The target was a DUF1488 domain-containing protein from Rhizobium, possibly a single domain of it: MSLKFVTAFLRSSGENAMIILEEAGCNQIAVVDKQALLDVASPPRADETRLQENIELFCDIVRAKHCVKDIASDGRIHISAGDVSKWKSDPGHRH

The starting binder was a nanobody (VHH): QLQLVESGGGLVQAGGSLRLSCTASGSTGNMGWFRQGPGKEREFVAVIRWDGSRMYYVDSVKGRFTISRDNAKNTLYLQMNSLKSEDTAVYYCAASENTPELVPRYWGKGTRVTVSS

Predicted complex (target, then binder):
């Protein structure tokens, strides 16, 4: 089963974002770094609107990383600007 | 603009219970509770769907906390049972603007919960 979106929000200490997903009653946390928010669209912006408008793309990246166990030692899946760049350059997308 | 006002925070002994409320100034989409403990980042606690049909909880509160809403009163609740010292935090009410599960756009100012041992 795939991870189901629950909620997302900007962190209070910065413009990193958190995405909360769920599978079989267990949470999976993802962190979208500020540069990923700035790079995902033009003009560069790291606000709640940017996060909302791109939530489907970020969730697709999370699911792909989850599938291949690209999970940090803190149990979170991190999305970098590099992940966004790689995703957008691959129209086929797998895992 | 939509306003969210939390209430019900206070000092409670470990093992105790507390009920938080959040009144919205108008209709909302999905709503939720978030918290920020001393020296920690804000974390997800619970979210409830606009129609009350689905609830999601962070793993650490499952079985102890219950989120609910009364849309006739524009009010969100969090029943907190079996409280632990790690539940000490400022609890924030949050809401989205529409019915799809969107990023919350509105936040309350928070209500403080202190759990003493």
């Amino acid at each position: 089963m795939s991870l189901k979106f629950v909620t997302a929000f900007l962190r209070s200490s910065g413009e990193n974002a958190m995405i909360i997903l769920e599978e079989a009653g267990c949470n999976q946390i993802a962190v979208v770094d500020k540069q990923a928010l700035l790079d995902v669209a033009s003009p560069p912006r790291a606000d709640e609107t940017r996060l909302q408008e791109n939530i489907e793309l970020f969730c697709d990246i999370v699911r792909a990383k989850h599938c291949v166990k690209d999970i940090a030692s803190d149990g979170r899946i991190h999305i970098s600007a590099g992940d966004v760049s790689k995703w957008k350059s691959d129209p086929g997308h797998r895992h | 603009q939509l306003q969210l006002v939390e209430s019900g925070g206070g000092l409670v002994q470990a093992g105790g219970s507390l009920r938080l409320s959040c009144t919205a100034s108008g209709s909302t989409g999905n709503m939720g509770w978030f918290r920020q403990g001393p020296g920690k980042e804000r974390e997800f606690v619970a979210v409830i769907r606009w129609d009350g049909s689905r609830m999601y909880y962070v793993d650490s509160v499952k079985g102890r906390f219950t989120i609910s809403r009364d849309n006739a009163k524009n009010t969100l609740y969090l029943q907190m049972n079996s409280l632990k010292s790690e539940d000490t935090a400022v609890y924030y009410c949050a809401a989205s603007e529409n019915t799809p599960e969107l990023v919350p756009r509105y936040w309350g100012k928070g209500t403080r919960v202190t759990v003493s041992s």

The site combined a target strand running from F5 to L10, the loop after it, a patch around I20, E22 and N27, and a helical face bearing E48, T49, L51, Q52 and I55. At the start, the binder's framework residues F34, F44, V47 and Y56 lay against the strand, while V103 and R105 of its CDR3 loop reached the helix. Numbering is sequential along each chain and follows no antibody scheme.

All structures and outcomes here were computed, by predicting each complex and scoring its interface, and none was confirmed by experiment. Each variant was built on, and compared with, the best design up to that point, called the reference.

## Variant 1: R105W

The CDR3 edit R105W was predicted to be severely damaging. Arginine had made a hydrogen bond to target Q52, whereas the tryptophan variant could not be placed reliably on the target. A rigid, bulky ring was probably a poor substitute for a flexible donor beside this polar part of the helix.

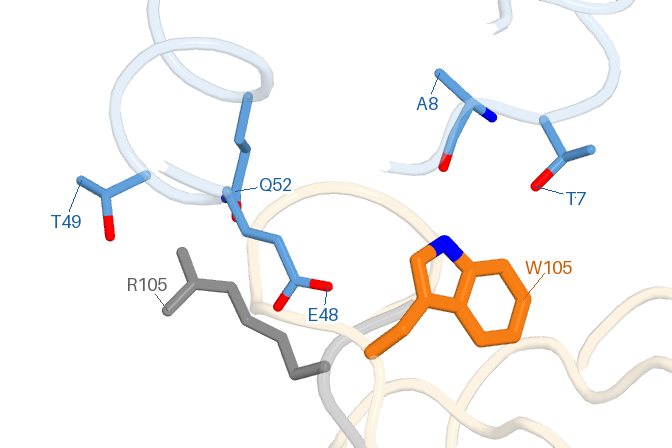
R105W laid onto the reference pose near target E48, T49 and Q52, with the old side chain gray, the new one orange and target residues blue. Dashes in these pictures mark polar contacts in a single prediction; a bond that most other predictions lack is treated as absent in the text.

## Variant 2: P104E

P104E, one position earlier, was inferior by the score. The proline had only grazed target T7, A8 and E48, yet the binding mode became uncertain without it. Proline restricts the backbone, so its value may have lain in shaping CDR3.

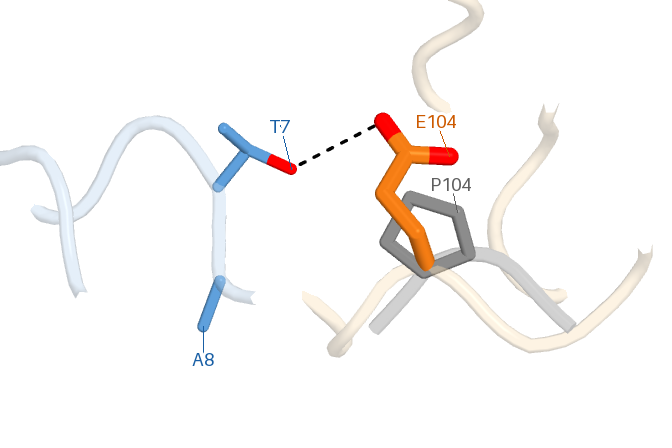
P104E beside target T7 and A8.

## Variant 3: V103Y

The edit V103Y was expected to reduce affinity. Valine had nestled against target A8, L51 and Q52, where strand and helix meet. Tyrosine gave no dependable pose, and its long, hydroxyl-tipped ring may have been too large for that space.

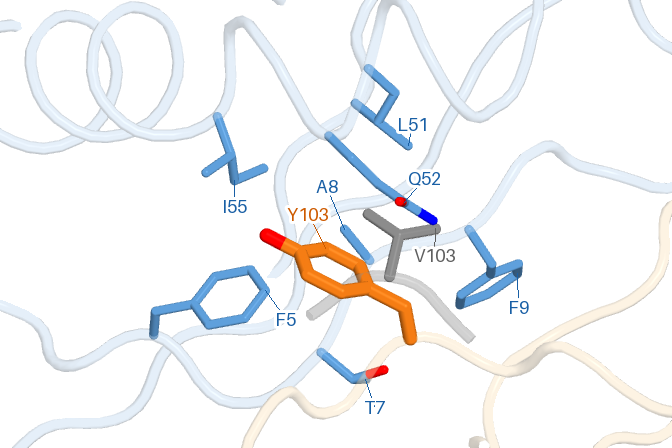
V103Y among target F5, A8, L51, Q52 and I55.

## Variant 4: R54L

In CDR2, R54L was predicted to be damaging. The arginine had held no consistent contact with the target, and the leucine variant had no trustworthy placement. The contacts did not explain this result.

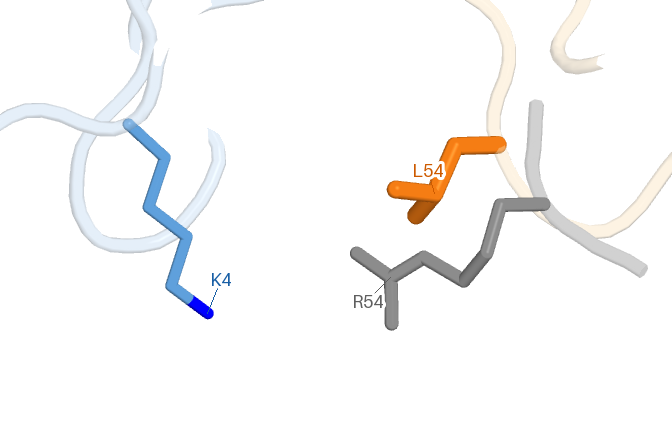
R54L with target K4.

## Variant 5: R105E

Reversing a CDR3 charge with R105E gave a design inferior by the score. The arginine's hydrogen bond to target Q52 gave way to an uncertain pose. Glutamate cannot donate such a bond, and it may also have been repelled by target E48.

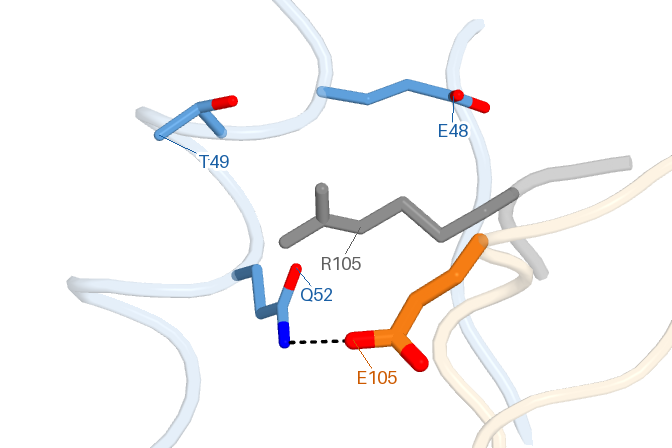
R105E near target E48, T49 and Q52.

## Variant 6: V103R

V103R was expected to reduce affinity sharply. Where valine had fitted against target A8, L51 and Q52, arginine yielded no convincing complex. Its length and the cost of burying a charge at a largely nonpolar spot were plausible causes.

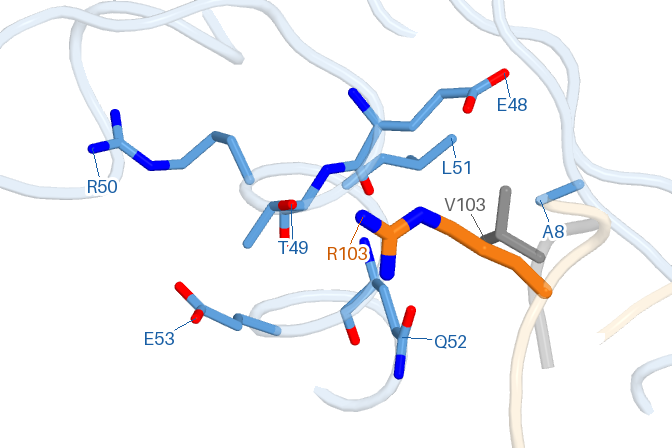
V103R overlaid on the reference pose, with target A8, E48, L51 and Q52.

## Variant 7: S96I, E101R and P104E

Together, the CDR3 edits S96I, E101R and P104E were far inferior by the score. S96 had lacked a steady partner, E101 had brushed target F5, and P104 had lightly touched target T7, A8 and E48. The new pose was unreliable. P104E alone had cost less, suggesting that one or both of the other edits added to the harm.

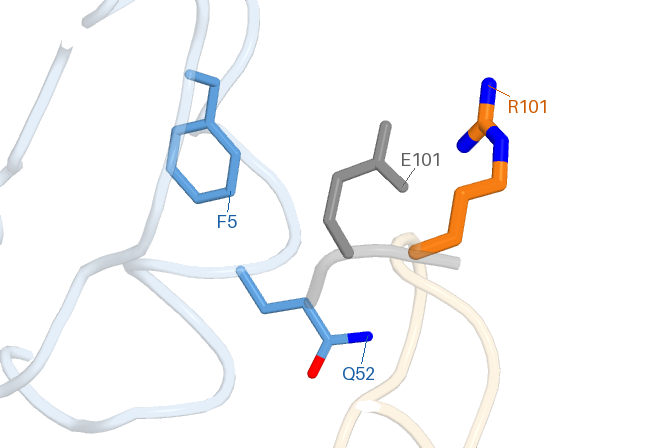
E101R superimposed on the reference pose, with target F5 and Q52.

## Variant 8: V103T

V103T was predicted to be damaging. Threonine keeps valine's branched shape but trades a methyl group for a hydroxyl, and the fit against target A8, L51 and Q52 was no longer modelled with confidence. Since size hardly changed, the position appeared to need nonpolar character.

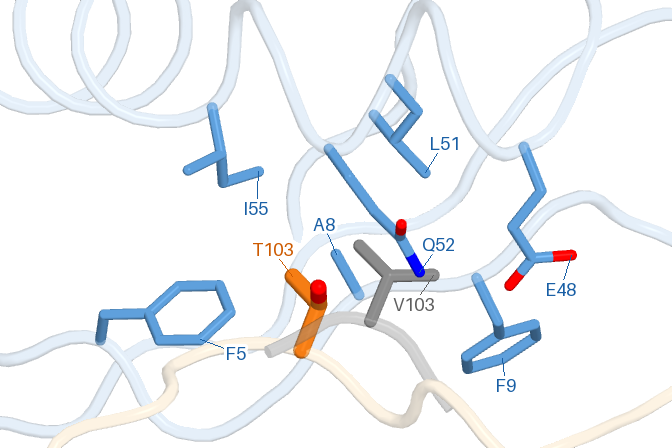
V103T among target A8, F9, L51 and Q52.

## Variant 9: R105D

A large reduction in affinity was expected from R105D. Aspartate is short, acidic and unable to donate arginine's hydrogen bond to target Q52, and no reliable pose emerged. Taken with the tryptophan and glutamate results, this pointed to a preference for a long, positive donor.

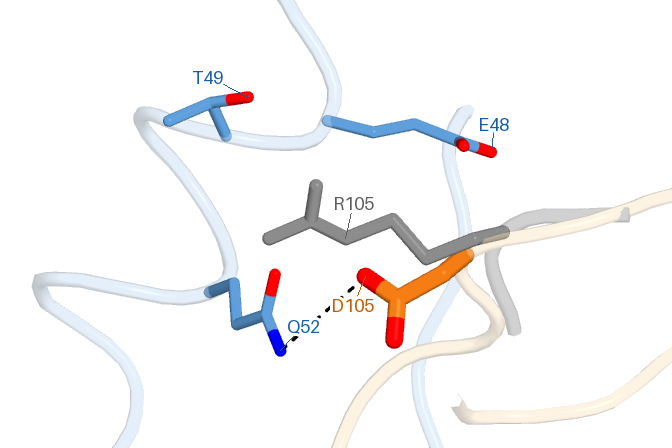
R105D beside target E48, T49 and Q52.

## Variant 10: P104R

P104R was far inferior by the score. Proline's glancing contacts with target T7, A8 and E48 were replaced by an ill-defined binding mode. Both charges had now fared poorly here, which fitted a role in loop shape better than a simple electrostatic one.

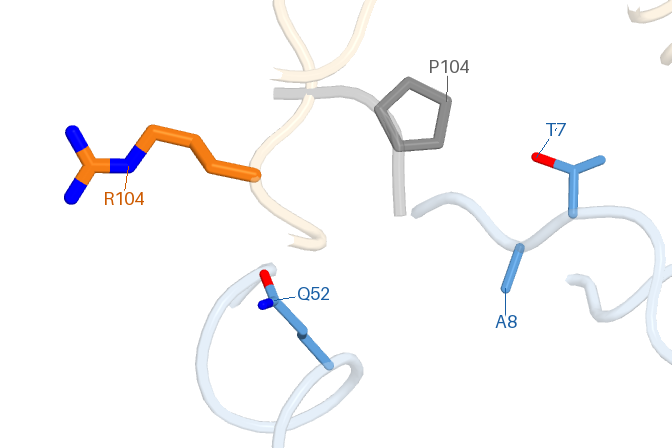
P104R laid onto the reference pose, with target T7, A8 and Q52.

## Variant 11: E101D

Shortening a CDR3 side chain with E101D was predicted to be tolerated, with essentially no change. Glutamate had skimmed target F5, whereas aspartate formed a hydrogen bond to target Q52. Meanwhile binder V103 lost its packing against target L51, so gain and loss may have cancelled. The starting design remained the reference.

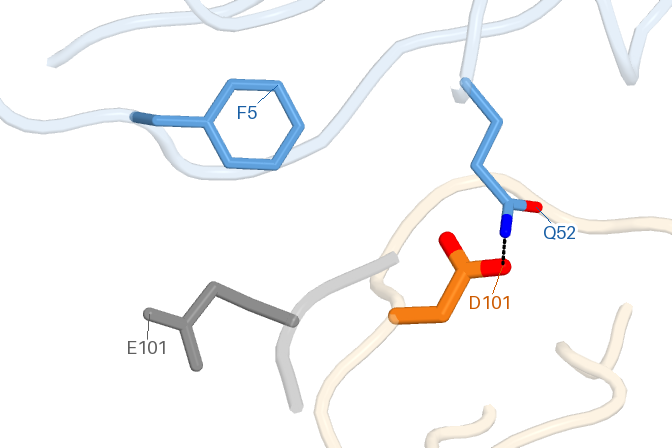
E101D with target F5 and Q52.

## Variant 12: R49K

The CDR2 edit R49K was expected to enhance affinity. Neither residue made a steady target contact, and the gains appeared in CDR3: binder E101 packed against target Q52, and the backbones of L102 and V103 hydrogen-bonded to that same glutamine. The benefit was therefore probably indirect, perhaps a small change in how the nanobody sat. R49K was carried forward in the new reference.

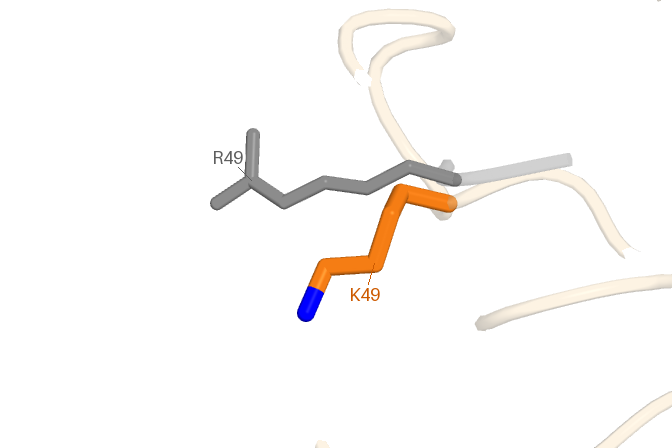
R49K, with no target residue near enough to be drawn.

## Variant 13: V103F

Against this new reference, V103F was inferior by the score. Phenylalanine still touched target A8 and Q52 and reached F5 and I55, but it gave up valine's packing on L51 and backbone bond to Q52. Binder L102 shifted from target F5 and Q52 to T7, and binder E101 lost Q52 as well. The larger ring seemed to displace the loop from its hold on the helix.

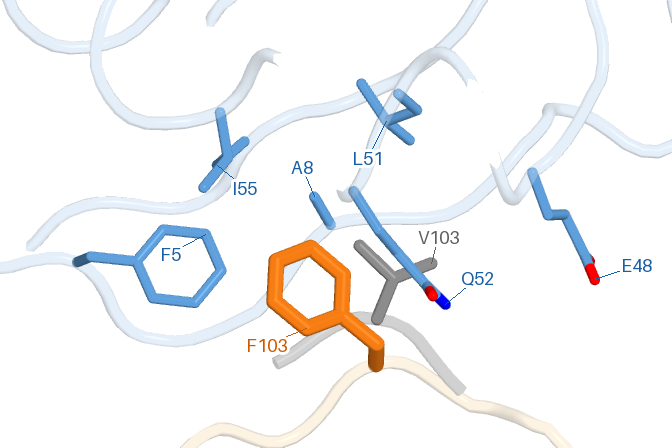
V103F among target F5, A8, L51, Q52 and I55.

## Variant 14: Y56F, V103F and R105Y

Combining the framework edit Y56F with V103F and R105Y was predicted to be strongly damaging. F56 kept the tyrosine's packing on target V6 and E22, while F103 retained valine's packing partners but lost the backbone bond to target Q52. R105, which in this reference hydrogen-bonded to target T49, became a tyrosine resting against Q52.

Elsewhere, binder R54 gained a salt bridge to target E22, but binder F34, R42 and F44 lost packing on target T7, F9 and V6, respectively. Lost hydrogen bonds and looser strand coverage may both have mattered, although no single edit could be blamed for the full drop.

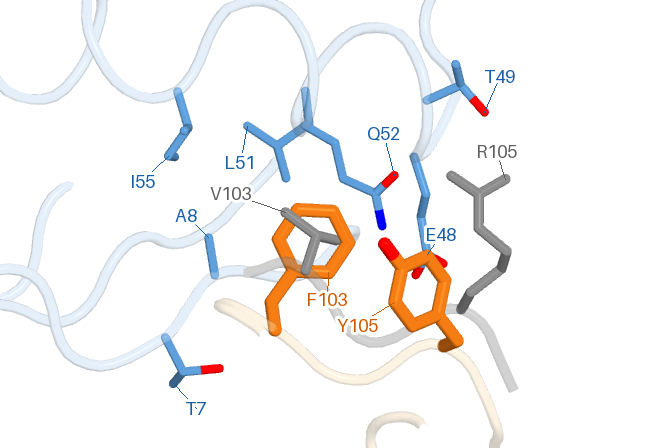
V103F and R105Y with target A8, T49, L51 and Q52.

## Variant 15: R54K, N98M and L102E

R54K in CDR2, joined by N98M and L102E in CDR3, was superior by the score. Position 54 remained a positive charge near target K4, and position 98 had no steady contact before or after. E102, like leucine, packed on target F5 and bonded to Q52 through its backbone, an interaction that needs no particular side chain.

The contact changes lay elsewhere. Binder K62 gained a salt bridge to target E22, and binder D59 and V103 gained packing on target C26 and E48, respectively. Binder F34 and V47 lost packing on target T7, as did Y56 on target E22. The edits' contributions could not be separated, and all three passed into the reference.

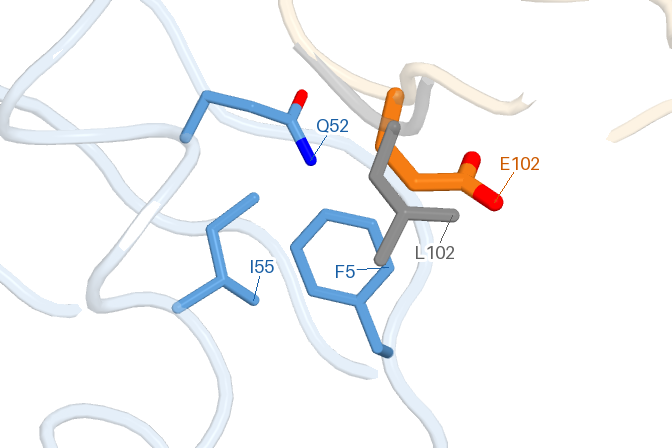
L102E beside target F5, Q52 and I55.

## Variant 16: K54E, P104R and R105H

The set K54E, P104R and R105H was expected to reduce affinity greatly. K54 had sat near target K4, P104 had skirted the strand, and R105 had bonded to target T49; the variant had no credible pose. An acid near K4 might seem helpful, but any benefit was probably outweighed by the CDR3 edits, since P104R had been very damaging alone.

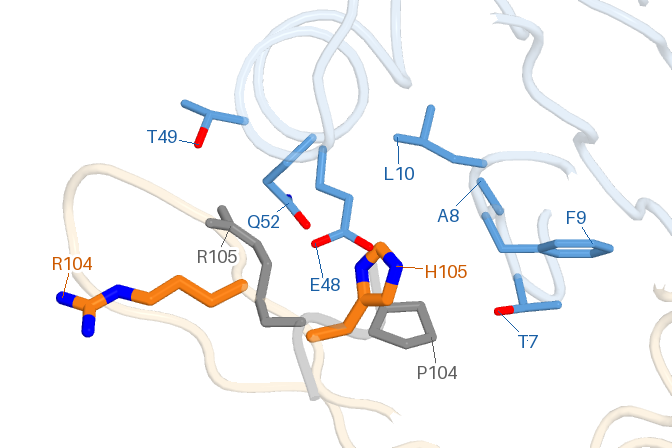
R105H and P104R overlaid on the reference pose, with target F9, E48, T49 and Q52.

## Variant 17: E102K, P104E and R105F

E102K, P104E and R105F together were predicted to be highly damaging. In the reference, these CDR3 positions had engaged target F5, Q52 and T49, with the proline lying lightly against the strand. After the edits, the complex could not be modelled reliably. Removing both P104 and R105 was a likely cause, and the effect of E102K remained unknown.

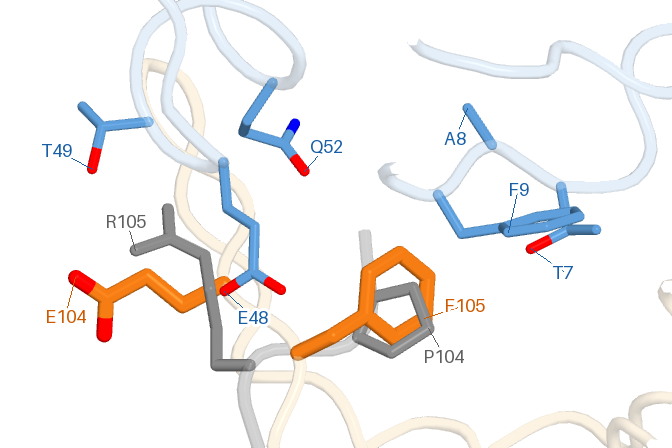
R105F and P104E superimposed on the reference pose, with target F9, E48, T49 and Q52.

## Variant 18: G52D

G52D, in CDR2, was predicted to be advantageous. Neither glycine nor aspartate consistently touched the target. However, binder K49 gained a hydrogen bond to the backbone of target V6, binder D59 gained one to target N27, and binder E102 packed on target I55. In exchange, binder V103 lost packing on I55, and binder W107 lost a hydrogen bond to target E48. Aspartate may have steadied the CDR2 turn and so helped position K49. The edit joined the reference.

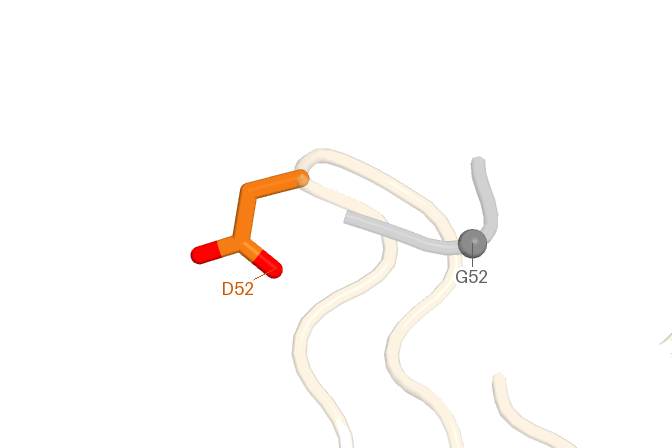
G52D, with the previous binder laid onto the new pose and no target residue close enough to show.

## Variant 19: V47F

V47F, in the binder strand leading into CDR2, was far inferior by the score. Valine had scarcely reached target V6, whereas phenylalanine packed on both V6 and T7, and binder W107 regained its bond to target E48. Yet binder D59 lost packing on target C26 and a bond to the N27 backbone, and binder E101 lost packing on target Q52. The ring may have acted as a wedge, adding local contact at the expense of the wider fit.

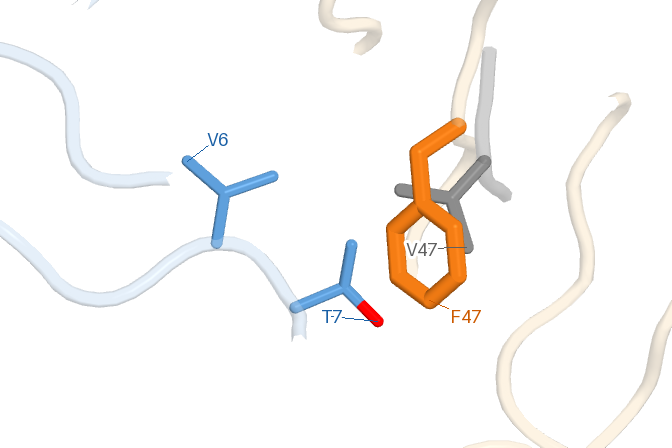
V47F against target V6 and T7.

## The resulting design

The best design was variant 18, which carried R49K, G52D, R54K, N98M and L102E and was far superior to the start by the score. Its sequence was: QLQLVESGGGLVQAGGSLRLSCTASGSTGNMGWFRQGPGKEREFVAVIKWDDSKMYYVDSVKGRFTISRDNAKNTLYLQMNSLKSEDTAVYYCAASEMTPEEVPRYWGKGTRVTVSS

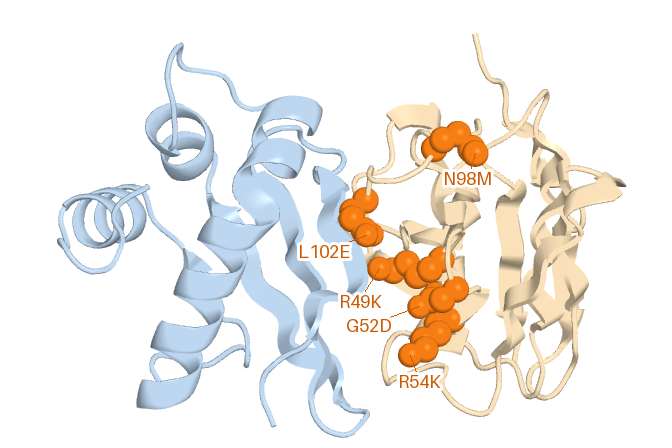
The whole final complex, with the target pale blue, the binder pale orange and the side chains that differ from the start as orange spheres.

## What the predictions favored

Along the target strand, the best model used aromatic framework residues: binder F34 on target F9, F44 on target V6, T7, F9 and I20, and Y56 on target V6. Polar residues lined the edges, with binder E41 and R42 at the target's R11 to S13 loop, D59 at target N27, and K62 paired with target E22. Most were never varied, so their importance was inferred from contacts alone.

At the helix, the predictions favored a CDR3 backbone able to hydrogen-bond to target Q52, with a small nonpolar valine at binder position 103, proline at 104 and a long, positive arginine at 105 near target E48 and T49. They also favored lysine at 49 and aspartate at 52, apparently through the overall fit, and K54, M98 and E102 as a group. They disfavored large or polar residues at 103, charges in place of P104, acidic or aromatic residues at 105, leucine at 54, and a bulky ring at 47, even though that ring made more local contact.